Client: My target is a PTS EIIB type-3 domain-containing protein from Clostridium, possibly just one domain of it: MKVLLLVCSGEIIASMLADKVKSNGGLYGIKIATQSFSSIKNKKSIEDFNSYDLLIIWTNVNLDFIKLSKNISYFDGILLTPTIRYILNSIESVVKNTNTFCEFIDVRNMVTMDGEGILKQIIVMIENK

My starting design is a 71-residue minibinder: NEEDREFARALKKFLKFILKEYKKSKANGNEKKASQIREQMIHTINLIEQYADKDDTEIKEYIRKVREAIA

A model of the two together, with the target as the first chain:
């Protein structure tokens, strides 16, 4: 299973983007689960989804960076929306010297809520890891 | 520059989508969800104002209309 953190400017849009990606999993033979970052308490919270191929954990920019840093090894990657480009330095500090990638969602996919386009980006990012 | 103008235009499209979600939430009586979307709309408006050309009257007029709709 691969685990991604999706960070947006607000929780409502974050959860909607994650759900748009999830609904396209079947087209690629990929079982996708979504969950809020606030619901992740420990490694067992993630391991409950081990039957899935991809877990998308969504949150907003006011995320607990201490919690993220302590648990960074659980995440294969972090996806940022281009509306929050200003947090990149903070995210890069957390992923530095780790195996966790950090990438932006394409602005065209974000503005159209293109779940398939975002999923295609995710597949490429995971394959290039 | 042209990258900033393109980003501002993309953010305007995004604002149009979020406004629809705001209106749905208001119509459904979900005031908590509507309030959270409203905060994100204000953030998006501020980004548009930062990146748009100062003489882009079309974007400024659209922002004014959106601010009235969510007042």
């Amino acid at each position: 299973m691969k685990v991604l953190l999706l960070v947006c400017s607000g929780e409502i849009i974050a959860s909607m983007l994650a759900d748009k990606v999830k609904s396209n999993g079947g087209l690629y033979g990929i079982k996708i689960a979504t969950q809020s970052f606030s619901s992740i308490k420990n490694k067992k919270s993630i391991e409950d989804f081990n039957s899935y191929d991809l877990l998308i954990i969504w949150t907003n920019v006011n995320l607990d960076f201490i919690k993220l840093s302590k648990n960074i090894s659980y995440f294969d990657g972090i996806l940022l929306t281009p509306t929050i480009r200003y947090i990149l330095n903070s995210i890069e500090s957390v992923v530095k010297n780790t195996n966790t990638f950090c990438e932006f969602i394409d602005v065209r996919n974000m503005v159209t809520m293109d779940g398939e386009g975002i999923l295609k980006q995710i597949i490429v990012m995971i394959e290039n890891k | 520059n042209e990258e900033d103008r393109e980003f501002a235009r993309a953010l305007k499209k995004f604002l149009k989508f979020i406004l629809k979600e705001y209106k749905k939430s208001k119509a459904n009586g979900n005031e908590k969800k509507a309030s959270q979307i409203r905060e994100q709309m204000i953030h998006t408006i501020n980004l548009i104002e930062q990146y748009a050309d100062k003489d882009d009257t079309e974007i400024k007029e659209y922002i004014r209309k959106v601010r009235e709709a969510i007042a």

How does it sit on the target?

Consultant: However plausible they seem, the structures and binding effects here are predictions, not measurements. On binder helix 1, Phe7 rests against target Pro82 and Val107, and Phe14 against target Ile13, Met110 and Val111. Binder Phe17 meets target Met16 and Met113, while Ile18 and Glu21 touch target Ile13 and Met16, respectively.

On helix 2, Lys33, Gln36 and Ile37 gather around target Ile12. Binder Gln40 hydrogen-bonds to target Ser9, and His43 to the backbone of target Thr83, a residue that binder Leu47 also touches. Each step is compared with the baseline, the best design so far.

Client: What do the binder substitutions p.Phe7Lys and p.Gln36Ile do?

Consultant: The design ranks worse. It has no reliable pose, so its new contacts are unknown. A charged lysine probably suits nonpolar target Pro82 and Val107 less than phenylalanine does, though the change beside target Ile12 may contribute.

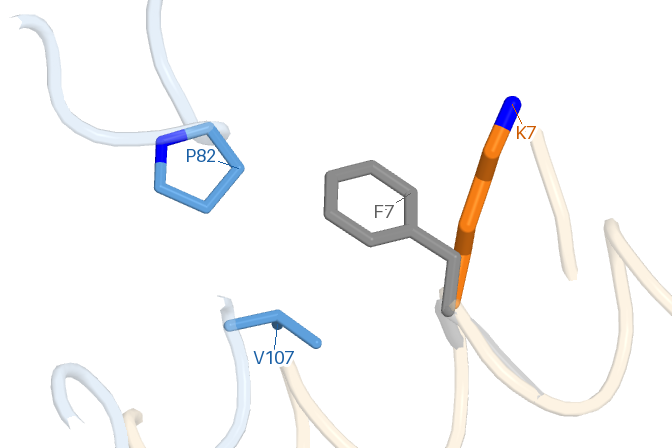
Binder p.Phe7Lys is overlaid on the baseline pose near target Pro82 and Val107, with the old side chain gray, the new one orange and target residues blue. Throughout, dashed lines are the polar contacts of just the one model drawn; the discussion ignores those that don't recur across predictions.

Client: And p.Glu21Pro with p.Gln40Arg?

Consultant: Predicted binding is reduced, and the binder's placement becomes uncertain. Proline may disturb helix 1 where it meets target Met16, and arginine may be too long to reproduce the hydrogen bond to target Ser9.

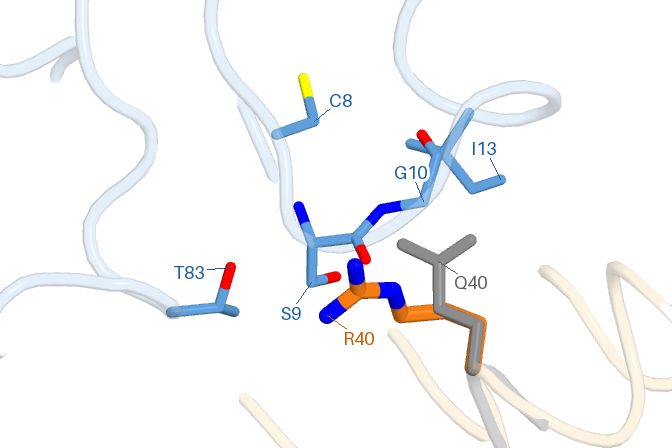
Binder p.Gln40Arg is overlaid on the baseline pose near target Ser9, Gly10 and Ile13.

Client: How about p.Phe7Val and p.Lys33Ile?

Consultant: That pair is computed to be unfavorable, with no dependable arrangement of the complex. Valine is nonpolar but perhaps too short to span target Pro82 and Val107. Both new residues also branch near the backbone, which helices tend to dislike.

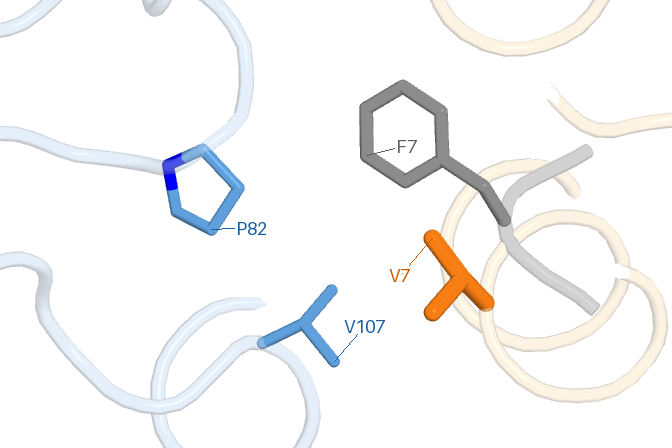
Binder p.Phe7Val appears beside target Pro82 and Val107.

Client: What about p.Phe7Tyr plus p.Glu21Arg?

Consultant: They are predicted to destabilize the complex. Tyrosine adds a hydroxyl to the ring that faces target Pro82, and arginine reverses the charge beside target Met16. Without a trustworthy pose, the cause stays open.

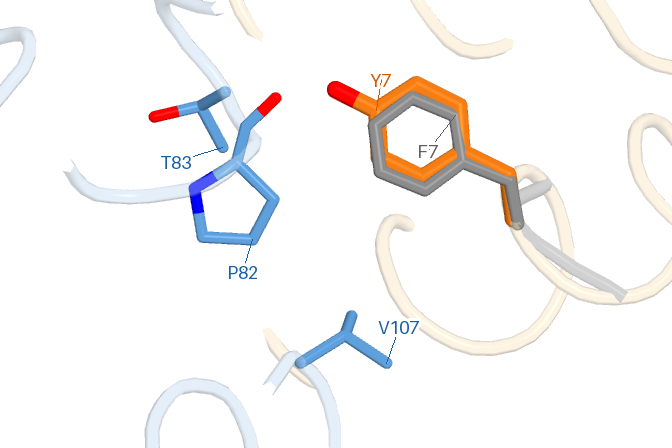
Binder p.Phe7Tyr is overlaid on the baseline pose near target Pro82, Thr83 and Val107.

Client: How do p.Phe14Val and p.Ile37Phe fare?

Consultant: This step ranks worse and yields no clear binding mode. Shrinking binder Phe14 plausibly leaves a gap among target Ile13, Met110 and Val111, but that cannot be separated from adding bulk near target Ile12.

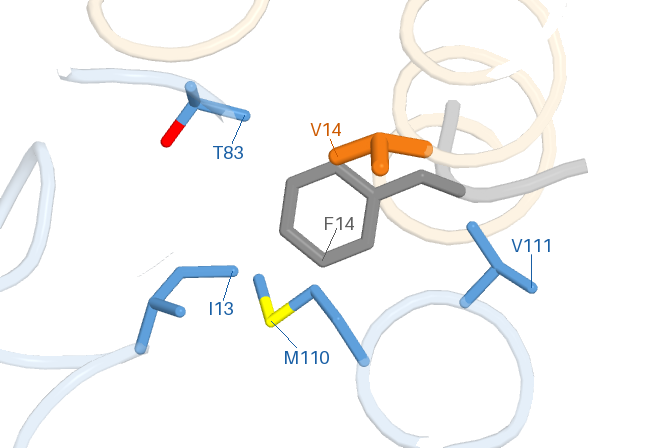
Binder p.Phe14Val is drawn with target Ile13, Met110 and Val111.

Client: On helix 2, what of p.Gln40Tyr with p.Leu47Ile?

Consultant: The combination is predicted to be damaging, and its contacts cannot be assigned. A rigid ring may not fit where glutamine bonds to target Ser9, while isoleucine changes the shape presented to target Thr83.

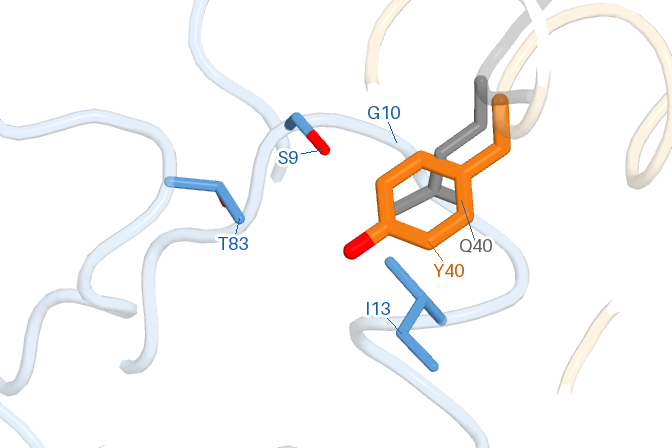
Binder p.Gln40Tyr appears with target Ser9, Ile13 and Thr83.

Client: And p.Glu21Leu with p.Lys33Leu?

Consultant: Predicted binding is essentially unchanged, so the baseline stays. The leucines touch target Met16 and Ile12, respectively, as their predecessors do, though binder Ile37 loses contact with that Ile12. Neither original charge seems essential, perhaps because the carbon stems do the packing.

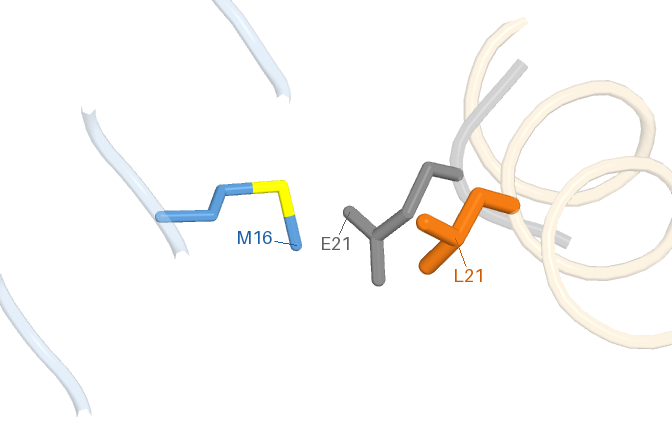
Binder p.Glu21Leu is shown beside target Met16.

Client: What happens with p.Phe14Lys and p.Gln40Phe?

Consultant: The result is computed to be unfavorable, and no convincing pose emerges. Lysine would bring charge into the nonpolar patch around target Met110, and phenylalanine cannot supply the hydrogen bond to target Ser9. Either could be responsible.

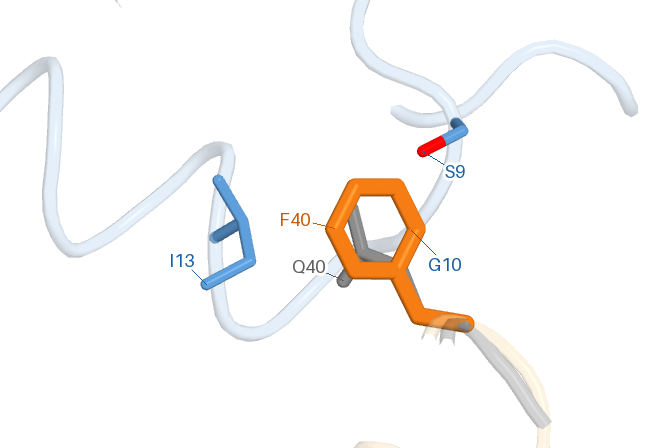
Binder p.Gln40Phe is overlaid on the baseline pose near target Ser9, Gly10 and Ile13.

Client: On helix 1, how about p.Leu11Val and p.Phe14Tyr?

Consultant: Predicted binding is reduced, with the docking unresolved. Binder Leu11 only grazes target Thr83, whereas Phe14 sits among nonpolar side chains. Burying a hydroxyl there could be costly, although valine might also weaken the helix.

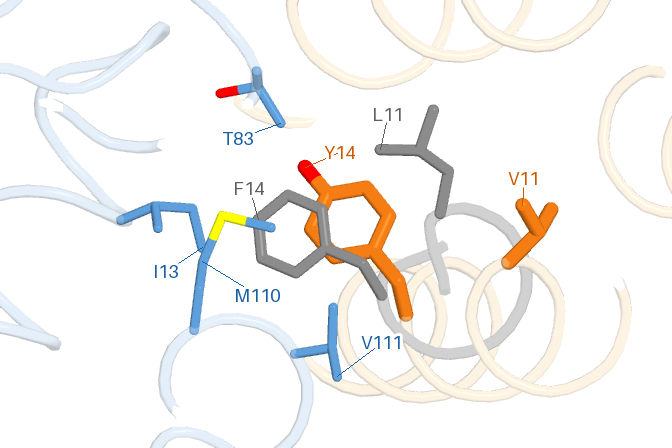
Binder p.Phe14Tyr and p.Leu11Val are overlaid on the baseline pose near target Ile13, Thr83, Met110 and Val111.

Client: What do p.Ala10Thr and p.Ile37Ala give?

Consultant: A design that ranks worse and cannot be placed reliably. Binder Ala10 just brushes target Val107 and Val111, and threonine offers little extra reach. Alanine at position 37 probably gives up packing against target Ile12.

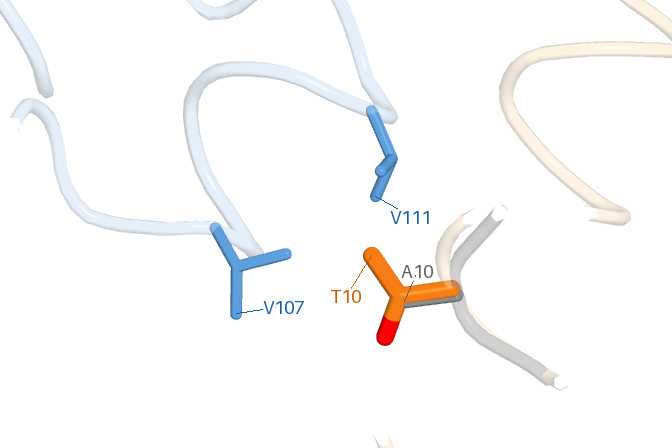
Binder p.Ala10Thr is overlaid on the baseline pose near target Val107 and Val111.

Client: And p.Ala10Trp with p.Glu21Met?

Consultant: Predicted binding is greatly improved, and this becomes the baseline. Where alanine hardly reaches, Trp10 lies against target Val107, Arg108 and Val111. Binder Met21 keeps the contact with target Met16 and adds Ile13, while binder Phe17 loses that Met16. The broad indole ring likely buries unused surface, but the two substitutions share the credit.

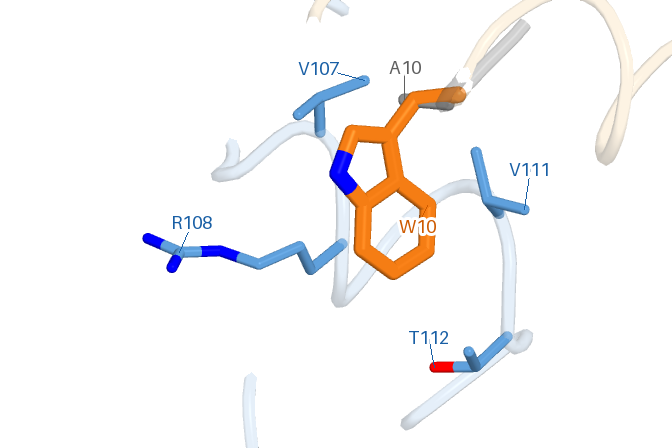
Binder p.Ala10Trp is drawn with target Val107, Arg108 and Val111.

Client: From there, what about p.Met21Asp and p.Gln40Val?

Consultant: They are predicted to destabilize the complex severely, leaving no credible pose. Aspartate is short and charged, probably a poor partner for target Ile13 and Met16. Valine's side chain cannot hydrogen-bond to target Ser9.

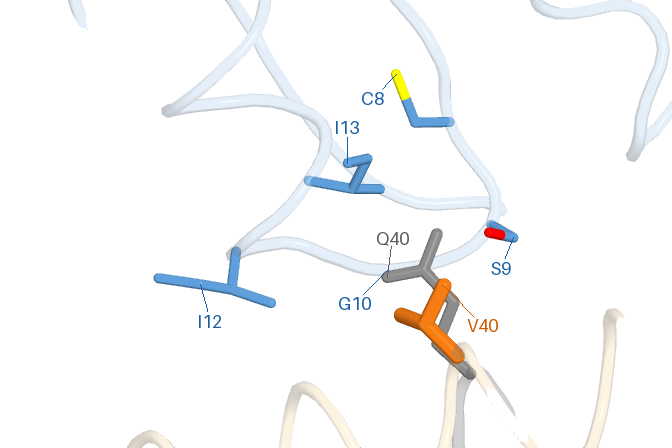
Binder p.Gln40Val appears with target Ser9, Gly10 and Ile13.

Client: How does p.Phe7Tyr do alongside p.Leu11Ile?

Consultant: It ranks far worse. Binder Tyr7 hydrogen-bonds to the backbone of target Pro82 and touches target Pro82 and Arg85, but leaves Val107. Binder Ile11 stays marginal, and His43 switches its hydrogen bond from the target's Thr83 backbone to Tyr86. The new bonds apparently fail to repay what is lost.

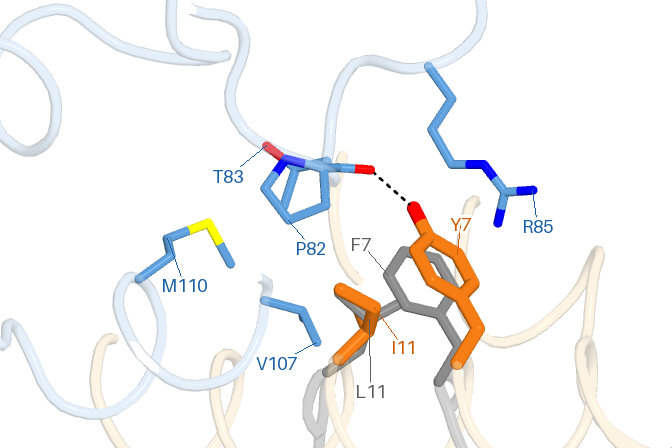
Binder p.Phe7Tyr and p.Leu11Ile appear with target Pro82, Thr83, Arg85 and Val107.

Client: What about p.Phe7Trp and p.His43Tyr?

Consultant: This step is predicted to be advantageous, and both substitutions join the baseline. Binder Trp7 retains target Pro82 and Val107 and adds Thr83. Binder Tyr43 gives up target Tyr86 but keeps the Ser9 contact and the Thr83 backbone bond.

Elsewhere, binder Phe17 gains target Thr112, binder Gln40 bonds to the target's Gly10 backbone, and binder Met21 loses target Ile13. The larger rings may fill the interface better, though neither is assessed alone.

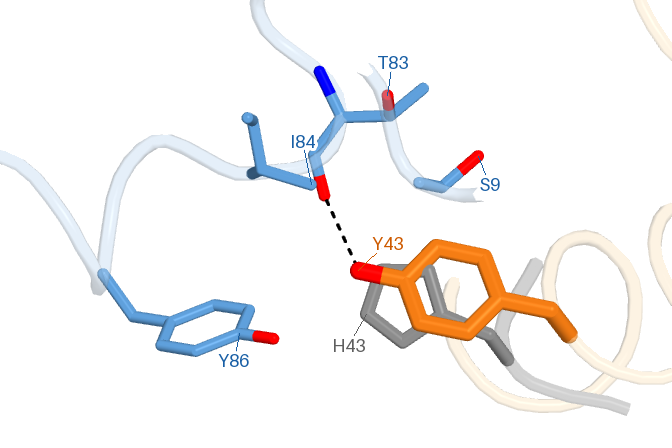
Binder p.His43Tyr is shown with target Ser9, Thr83 and Tyr86.

Client: And p.Phe17Asn with p.Gln40Glu?

Consultant: They are predicted to be tolerated, ranking about level, and are not carried forward. Binder Asn17 trades packing against target Thr112 and Met113 for a hydrogen bond to the target's Val111 backbone. Binder Glu40 preserves the bonds to target Ser9 and Gly10, presumably because it resembles glutamine in shape, and binder Ile37 gains contact with target Ile12.

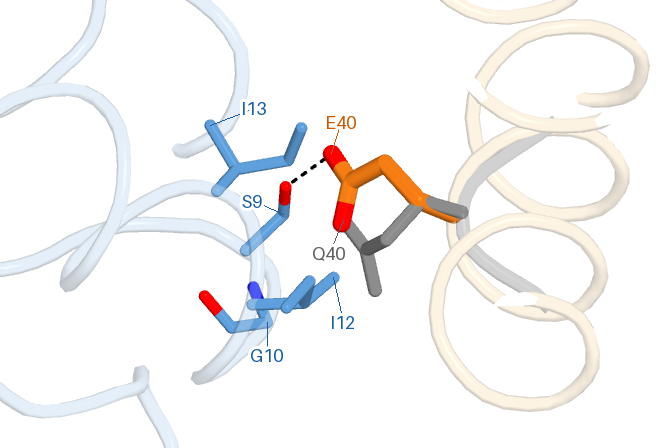
Binder p.Gln40Glu is drawn with target Ser9, Gly10 and Ile13.

Client: What if p.Phe17Asn comes with p.Ile37Phe instead?

Consultant: That is computed to be favorable and becomes the baseline. Binder Asn17 again bonds to the target's Val111 backbone, and Phe37 covers target Ile12 and Met16, where isoleucine only skims Ile12. Binder Phe14 and Tyr43 gain packing against target Thr83, while Gln40 loses its bond to target Gly10.

The previous step suggests that Phe37 drives the gain, without isolating it. Its earlier poor showing may therefore reflect the accompanying p.Phe14Val, although the baseline differs too.

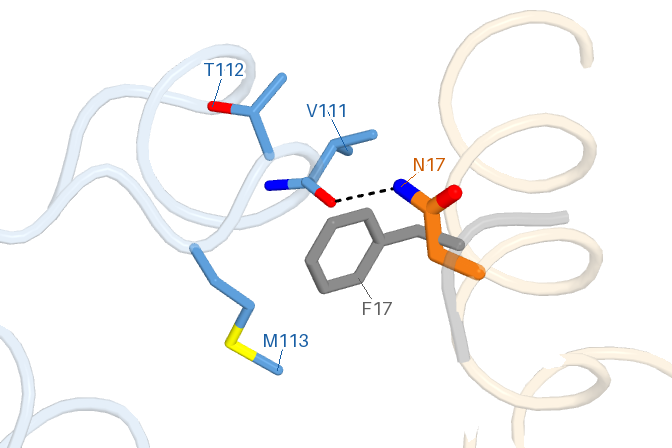
Binder p.Phe17Asn appears with target Val111, Thr112 and Met113.

Client: Which design is best overall?

Consultant: The one carrying p.Phe7Trp, p.Ala10Trp, p.Phe17Asn, p.Glu21Met, p.Ile37Phe and p.His43Tyr. It ranks far better than the start and has a confidently predicted interface: NEEDREWARWLKKFLKNILKMYKKSKANGNEKKASQFREQMIYTINLIEQYADKDDTEIKEYIRKVREAIA

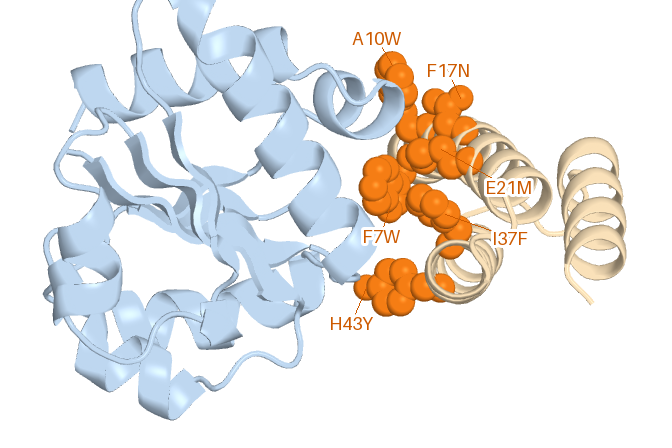
The whole final complex shows the target in pale blue and the binder in pale orange, with side chains that differ from the start as orange spheres.

Client: So what does this target want from a binder?

Consultant: The predictions favor large aromatic side chains on its nonpolar patches. On helix 1, that means Trp7 over target Pro82 and Val107, Trp10 over target Val107, Arg108 and Val111, and Phe14 among target Ile13, Met110 and Val111. Binder Phe37 covers target Ile12 and shares target Met16 with the flexible, nonpolar Met21.

They also favor well-placed hydrogen bonds: a glutamine-shaped residue at binder position 40 for target Ser9, and Tyr43 for the target's Thr83 backbone. Binder position 17 accepts either a ring or an asparagine that bonds to the target backbone.

Because substitutions come in pairs, the warnings are inferences. The predictions lean against lysine, valine or tyrosine at binder positions 7 and 14, proline, aspartate or arginine at 21, and rings, arginine or valine at 40.